# Nanobody replacements against a Micrococcaceae VOC family protein

The target is a VOC family protein from Micrococcaceae: MAINEEAVQGLVKALGQGVDQVALLVEDLESSVELWTGLGISEWRIYTYSQNNIATPTYRGKPGEFEFRLALGGSSPQVELIQPLRGPSIYHDWIAEHGYGLHHLGFFVPSIEKSIEEFENAGLDVIQSGRGYGMDLDGGFAYVELPGSPLVLEAIEVPKRRRPSESL

The starting nanobody, numbered sequentially along its chain, is: QVQLVESGGGLVQAGDSLRLSCAASGRTFDLVFMGWFRQAPGKERERVASILIKTGSADYADSVKGRFTISRDNAKRTLYLQMNTLKPEDTAVYYCAAKDKSSKSYWGQGTQVTVSS

Co-folded model of the target and the binder:
Amino acid sequence: MAINEEAVQGLVKALGQGVDQVALLVEDLESSVELWTGLGISEWRIYTYSQNNIATPTYRGKPGEFEFRLALGGSSPQVELIQPLRGPSIYHDWIAEHGYGLHHLGFFVPSIEKSIEEFENAGLDVIQSGRGYGMDLDGGFAYVELPGSPLVLEAIEVPKRRRPSESL
Amino acid sequence: QVQLVESGGGLVQAGDSLRLSCAASGRTFDLVFMGWFRQAPGKERERVASILIKTGSADYADSVKGRFTISRDNAKRTLYLQMNTLKPEDTAVYYCAAKDKSSKSYWGQGTQVTVSS
């Protein structure tokens, strides 16, 4: 049950240090945004993502066909609420085994491609990813599971210019 | 630096096929993905199809899945979009796009596809 030291070193290279995002899987995005607003989180940005607006989505090594809505609010850390829509996805896998709730910790990285390379060098499998979103196609994300633990970590290259927020 | 030049657009009738080409030049070995995007008058640009360079994995928008095929010829450094069973709603300017490992994006000038009913 001890975490492999080589995996930890690979994670540090891929993610840096510090946690930038805490993410939850939710059944209903609107009521969850209302709840977290009541808890003091504000300035929500809302996006729907799928293969229609992510250039290269992947799920467990295959082309991804997942769809989900998300809400991003607050900072230090950012709170992400994810309502999965179409699967398969790691969100659906998680909900089937654990239910809704806390899902992953996110780390903002300067280059998703460098982070993915470091995950691979460390022998960590990217279980879901996406590249090519945002106004300049520079958004990217990649998820890994920590070996021997049900801990999901995400590297996130934040697009410099996001699309306009959707309405709830 | 990467330069992208599209060709193959034109006027066709509904049900016809058309093949678009995108010639890539410059430092193309650093590319992460290439893809086709389209924009109709008064609408936002949307992703049509893309291919991940490292694996060859292709992905498609729902509206074109089963009708369009993206492919790449590495030797010629050319990206293709085979568009079958064209519909009037496929009418748009089609753009070739790419992203490199430094997150810089590159766009072609676009090629018009018009599908008459």
């Amino acid at each position: 049950m001890a975490i492999n030291e080589e995996a930890v070193q690979g994670l540090v290279k891929a993610l840096g240090q510090g946690v930038d995002q805490v993410a939850l899987l939710v059944e209903d995005l609107e009521s969850s945004v209302e709840l977290w607003t009541g808890l003091g989180i504000s300035e929500w940005r809302i996006y729907t993502y799928s293969q229609n607006n992510i250039a290269t989505p992947t799920y467990r090594g295959k082309p991804g066909e997942f769809e989900f809505r998300l809400a991003l609010g607050g900072s230090s850390p950012q709170v992400e609420l994810i309502q999965p829509l179409r699967g398969p996805s790691i969100y659906h896998d998680w909900i089937a085994e654990h239910g809704y709730g806390l899902h992953h910790l996110g780390f903002f990285v300067p280059s998703i491609e460098k982070s993915i390379e470091e995950f691979e060098n460390a022998g960590l499998d990217v279980i879901q990813s996406g590249r090519g979103y945002g106004m300049d196609l520079d958004g990217g994300f990649a998820y890994v599971e920590l070996p021997g633990s049900p801990l999901v970590l995400e590297a996130i290259e934040v697009p410099k210019r996001r699309r306009p927020s959707e309405s709830l | 630096q990467v330069q992208l030049v599209e060709s193959g657009g034109g006027l066709v009738q509904a049900g016809d096929s058309l093949r678009l080409s995108c010639a890539a030049s410059g430092r193309t070995f650093d590319l992460v993905f290439m893809g086709w995007f389209r924009q109709a008058p008064g609408k936002e640009r949307e992703r049509v199809a893309s291919i991940l360079i490292k694996t060859g994995s292709a992905d498609y928008a729902d509206s074109v899945k089963g009708r369009f095929t993206i492919s790449r010829d590495n030797a010629k450094r050319t990206l293709y979009l085979q568009m079958n069973t064209l519909k009037p709603e496929d009418t748009a300017v089609y753009y070739c796009a790419a992203k490199d490992k430094s997150s810089k994006s590159y766009w072609g000038q676009g090629t018009q596809v018009t599908v008459s009913s």

Every structure and outcome here is a computed prediction, untested by experiment.

## Around target A55 and L137

Problem: Is predicted complex formation favoured or disfavoured by S50D in the starting nanobody, our first reference?

Solution: Strongly disfavoured. The binder's S50, in CDR2, hydrogen-bonds to the backbone of target A55 and rests against that residue. With aspartate, the candidate has no reliable binding pose. A small hydroxyl side chain can approach a strand closely, whereas a larger, charged carboxylate is probably hard to accommodate there.

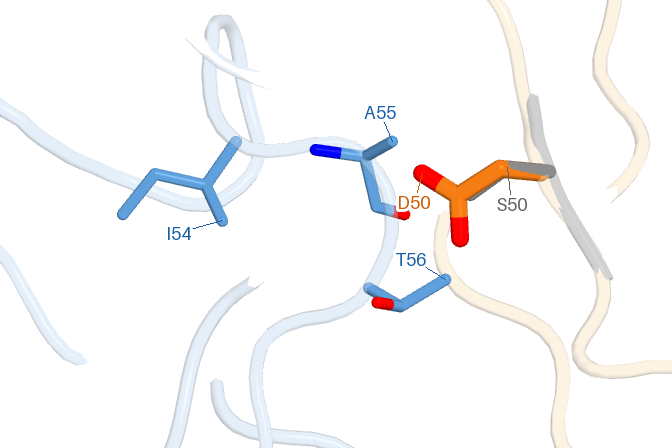
S50D is overlaid on the reference pose near target I54, A55 and T56, with the old side chain gray, the new one orange and target residues blue. Throughout, dashed lines are the polar contacts of just the one model drawn; the description keeps to bonds found in a majority of the models.

Problem: Does A97F favour binding in the prediction, or disfavour it?

Solution: It disfavours it, by a wide margin. A97, at the base of the binder's CDR3, only grazes target L137, and the phenylalanine candidate cannot be placed with confidence. Binder F33, F37 and W107 already surround L137, so there may be no room for another ring.

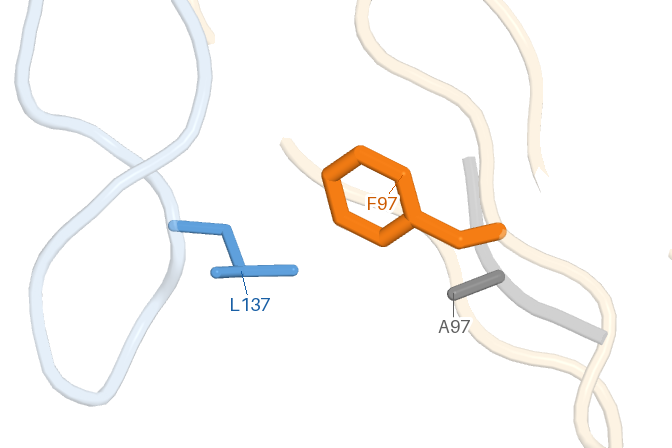
A97F is shown beside target L137.

Problem: Does A97K give better predicted affinity than the reference has?

Solution: No, far poorer. The alanine's light contact with target L137 again gives way to an uncertain pose. Lysine is more flexible than phenylalanine but still much larger than alanine, and it brings a charge to a hydrophobic spot. Size is the likeliest shared problem.

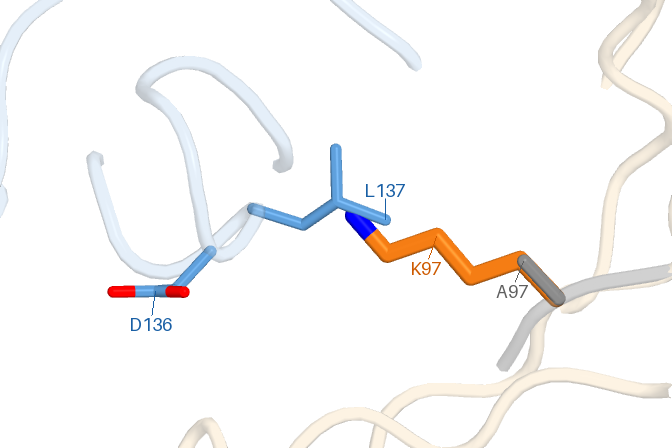
A97K is overlaid on the reference pose near target D136 and L137.

Problem: If we introduce F33W, should we expect the binder to improve?

Solution: No, expect a decline. F33, in the binder's CDR1, lies against target A55, T56, R131, G132 and L137, bridging separate stretches of the chain. Tryptophan keeps the aromatic character but yields no dependable pose, which suggests that its larger ring system fits this space poorly.

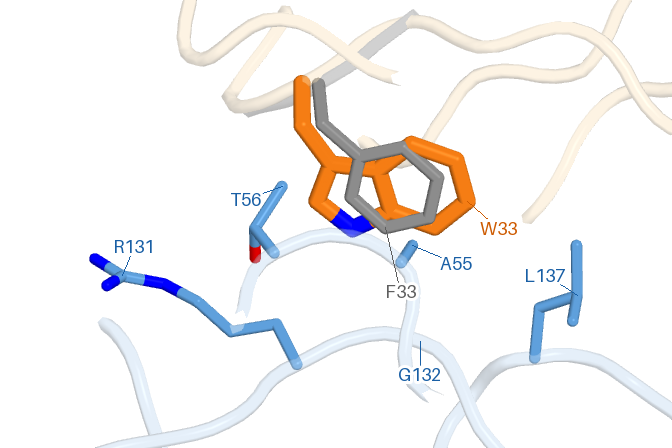
F33W is shown among target A55, T56, R131, G132 and L137.

## CDR2 and the base of CDR3

Problem: What is the predicted binding consequence of A58M?

Solution: None. In the binder's CDR2, alanine and methionine alike only brush target P63, so the longer side chain finds nothing new to hold. Binder R47 loses its packing against target Q51 and its hydrogen bond to the I54 backbone, with little net effect. The reference keeps A58.

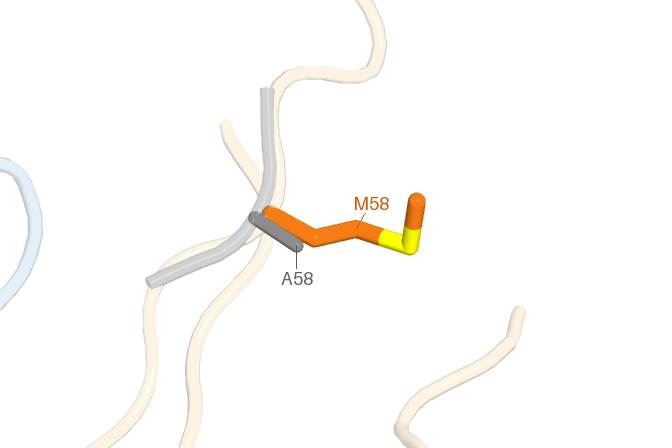
A58M is shown with no target residue near enough to be drawn.

Problem: Should we expect the K99D candidate to bind more weakly than the reference, or more strongly?

Solution: Much more weakly, most likely. K99, in the binder's CDR3, makes only glancing contact with target I112, L137, D138, G139 and E157, yet aspartate leaves the pose unresolved. Because D138 and E157 are acidic, reversing the charge plausibly turns attraction into repulsion. A residue can matter even when it hardly touches the target.

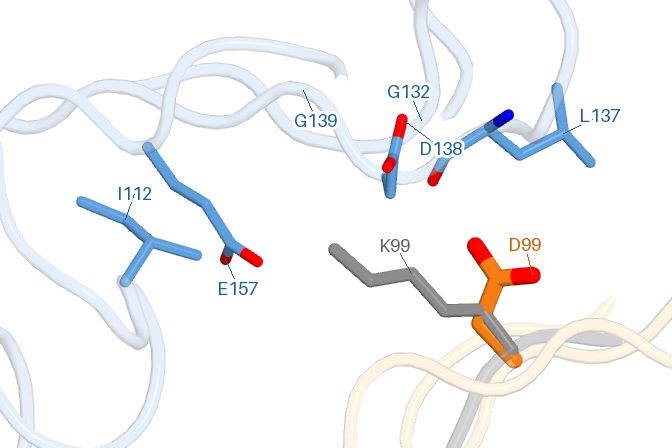
K99D is overlaid on the reference pose near target I112, L137, D138 and E157.

Problem: Is modelled complex formation favoured or disfavoured by S50I?

Solution: Disfavoured, and heavily. Isoleucine cannot make the hydrogen bond that binder S50 offers the target's A55 backbone, and no trustworthy pose emerges. Both a charged and a hydrophobic replacement fare badly here, so the site appears to need serine's small size, its hydroxyl, or both.

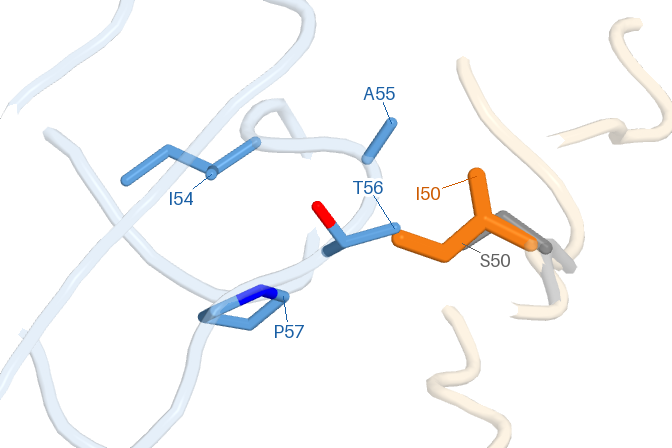
S50I is overlaid on the reference pose near target I54, A55, T56 and P57.

Problem: Does K54D favour predicted binding or disfavour it?

Solution: It favours it. K54, in the binder's CDR2, forms a salt bridge with target E120, while D54 makes no lasting contact with the target. Elsewhere, binder K99 gains a salt bridge with target E113. Meanwhile, binder R47 loses its hydrogen bond to the target's I54 backbone, and binder S50 and D62 stop packing against target A55 and N52, respectively.

Perhaps releasing E120 lets the nanobody settle differently, though the contacts do not fully explain the gain. K54D is carried forward in the new reference.

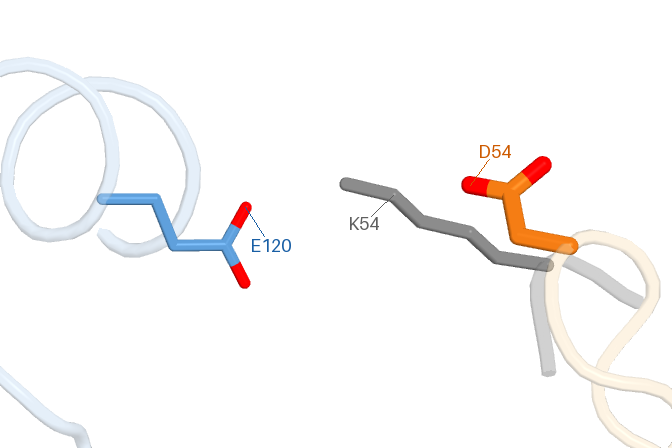
K54D is shown with target E120.

Problem: Does D59T give better computed affinity than this reference has?

Solution: Yes, far better. D59, in the binder's CDR2, rests against target P57 and P63. Threonine keeps that packing and adds a hydrogen bond to the backbone of target A55. Binder R47 also regains its bond to the target's I54 backbone and now packs against N52 and I54.

Threonine seems well matched to this surface: its hydroxyl can donate a hydrogen bond, which a charged aspartate cannot, and its methyl group suits the nonpolar proline rings. The reference now carries K54D/D59T.

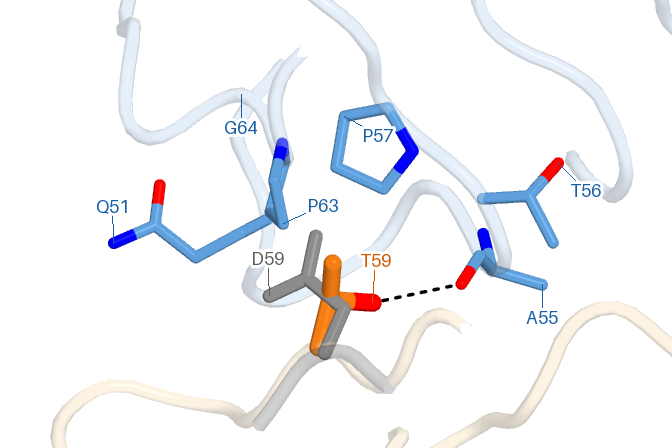
D59T is shown with target Q51, A55, T56, P57 and P63.

## Facing target T56, L137 and E157

Problem: If we introduce F33L, should we expect an improvement?

Solution: No, expect a steep decline. In the current reference, binder F33 lies against target A55, T56, G132 and L137, and leucine retains only A55. A new hydrogen bond from the backbone of binder K101 to target S111 does not compensate. With tryptophan apparently too large and leucine reaching too little, phenylalanine's size and flat shape seem to be what count.

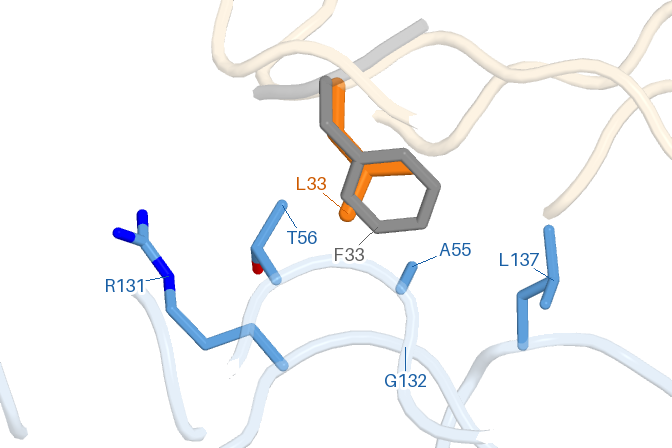
F33L is shown among target A55, T56, R131, G132 and L137.

Problem: What verdict describes the predicted binding consequence of S103F?

Solution: Decline, and a large one. S103, in the binder's CDR3, sits against target D138 and hydrogen-bonds to E157. Phenylalanine instead packs against target P110, S111 and E157, with the hydrogen bond gone. The salt bridge from binder K99 to target E113 disappears too. Nonpolar contact is probably a poor exchange for polar pairing on this acidic patch.

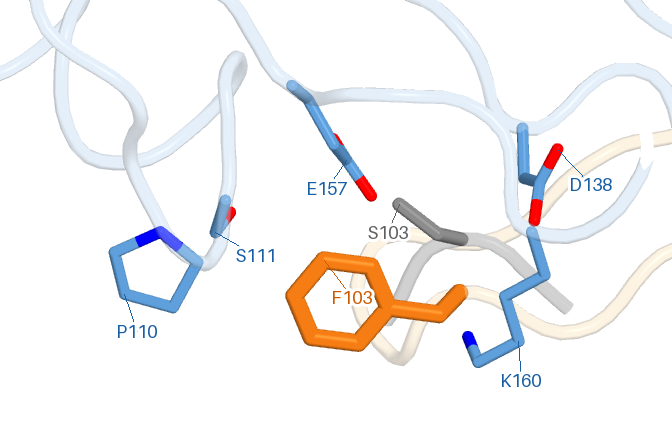
S103F is shown with target P110, S111, D138 and E157.

Problem: Is the L52F candidate predicted to bind more weakly than the reference, or more strongly?

Solution: More weakly, most likely. L52, in the binder's CDR2, leans on target T56. Phenylalanine keeps that contact and also reaches target R131, so the contacts alone do not explain the decline. Touching more of the target need not mean fitting it better.

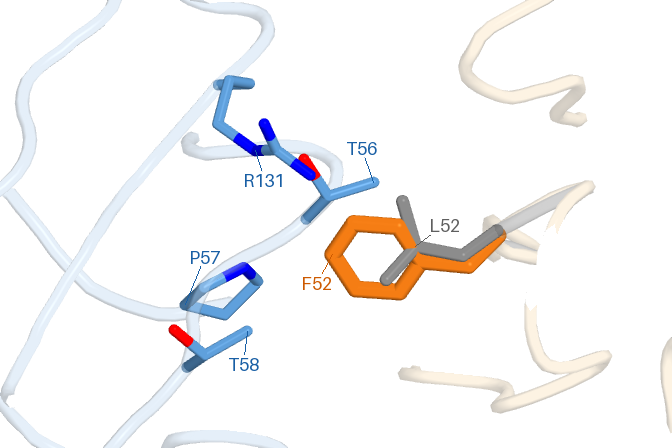
L52F is shown near target T56, P57, T58 and R131.

Problem: Is predicted complex formation favoured or disfavoured by A97I?

Solution: Disfavoured. Isoleucine turns binder A97's faint contact with target L137 into real packing. However, binder F33 loses its own contact with L137, and K99 loses its salt bridge with target E113. The added bulk seems to displace existing partners, in keeping with the other large replacements at position 97.

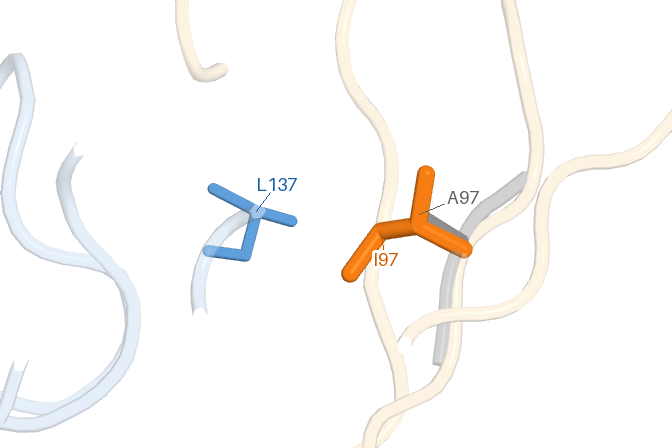
A97I is shown beside target L137.

## CDR2 beside target P63 and T56

Problem: Does S57G favour modelled binding or disfavour it?

Solution: Neither, it seems. Serine and glycine at this CDR2 position of the binder both just skim target P63. As at neighbouring position 58, the side chain appears to contribute little. The reference keeps S57.

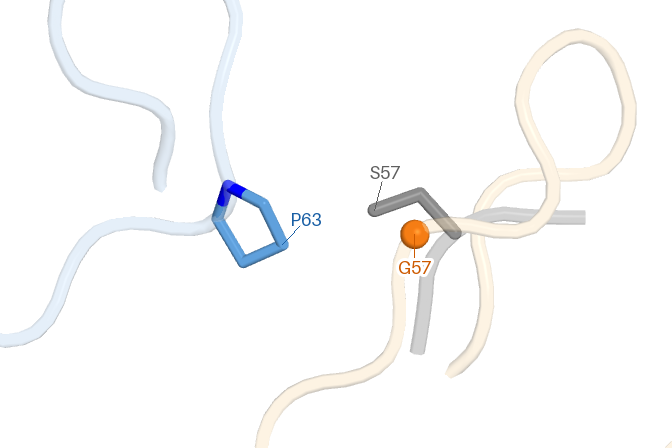
S57G is shown near target P63.

Problem: Does L52N give better predicted affinity than the reference has?

Solution: No, poorer. Asparagine still touches target T56, as binder L52 does. Binder R47 gains packing against target N53, but T59 loses its contact with target P63. An amide may be a poorer partner for threonine's methyl group. Since phenylalanine also falls short, leucine's shape may matter along with its nonpolar character.

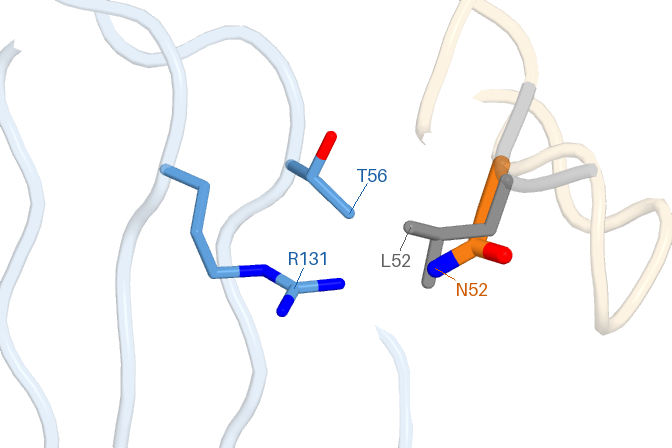
L52N is shown near target T56 and R131.

## The whole interface

The best design carries K54D/D59T. It is predicted to bind far better than the starting nanobody, with a confidently modelled interface.

Its sequence is: QVQLVESGGGLVQAGDSLRLSCAASGRTFDLVFMGWFRQAPGKERERVASILIDTGSATYADSVKGRFTISRDNAKRTLYLQMNTLKPEDTAVYYCAAKDKSSKSYWGQGTQVTVSS

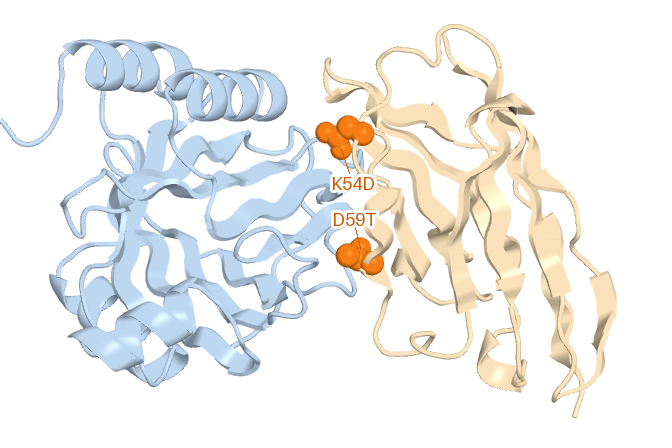
The final complex is shown with the target pale blue, the binder pale orange and the side chains changed by K54D/D59T as orange spheres.

Along the target stretch from Q51 to P57, the predictions favour hydrogen bonds to the backbone. Binder R47, S50 and T59 all bond to A55, with a small hydroxyl side chain preferred at 50 and threonine preferred over aspartate at 59. Framework residues, untested by replacement, extend this side of the interface: D62 bonds to target Q51 and N52 and pairs with R86, while K65 pairs with target E65.

Around target L137 and T56, the predictions favour a close nonpolar fit. That means phenylalanine at binder position 33, leucine at 52 and a small alanine at 97, with F37 and W107 also resting on L137. On the acidic patch, they favour a positive residue at 99, which pairs with target E113, and a small hydrogen-bond donor at 103 for target E157. Aspartate does better than lysine at binder position 54, despite giving up a salt bridge, and the replacements tried at 57 and 58 make little difference.

The predictions argue against extra bulk at binder positions 33, 50, 52, 97 and 103, against trading the ring at 33 for leucine or the leucine at 52 for an amide, and against negative charge at 50 or 99.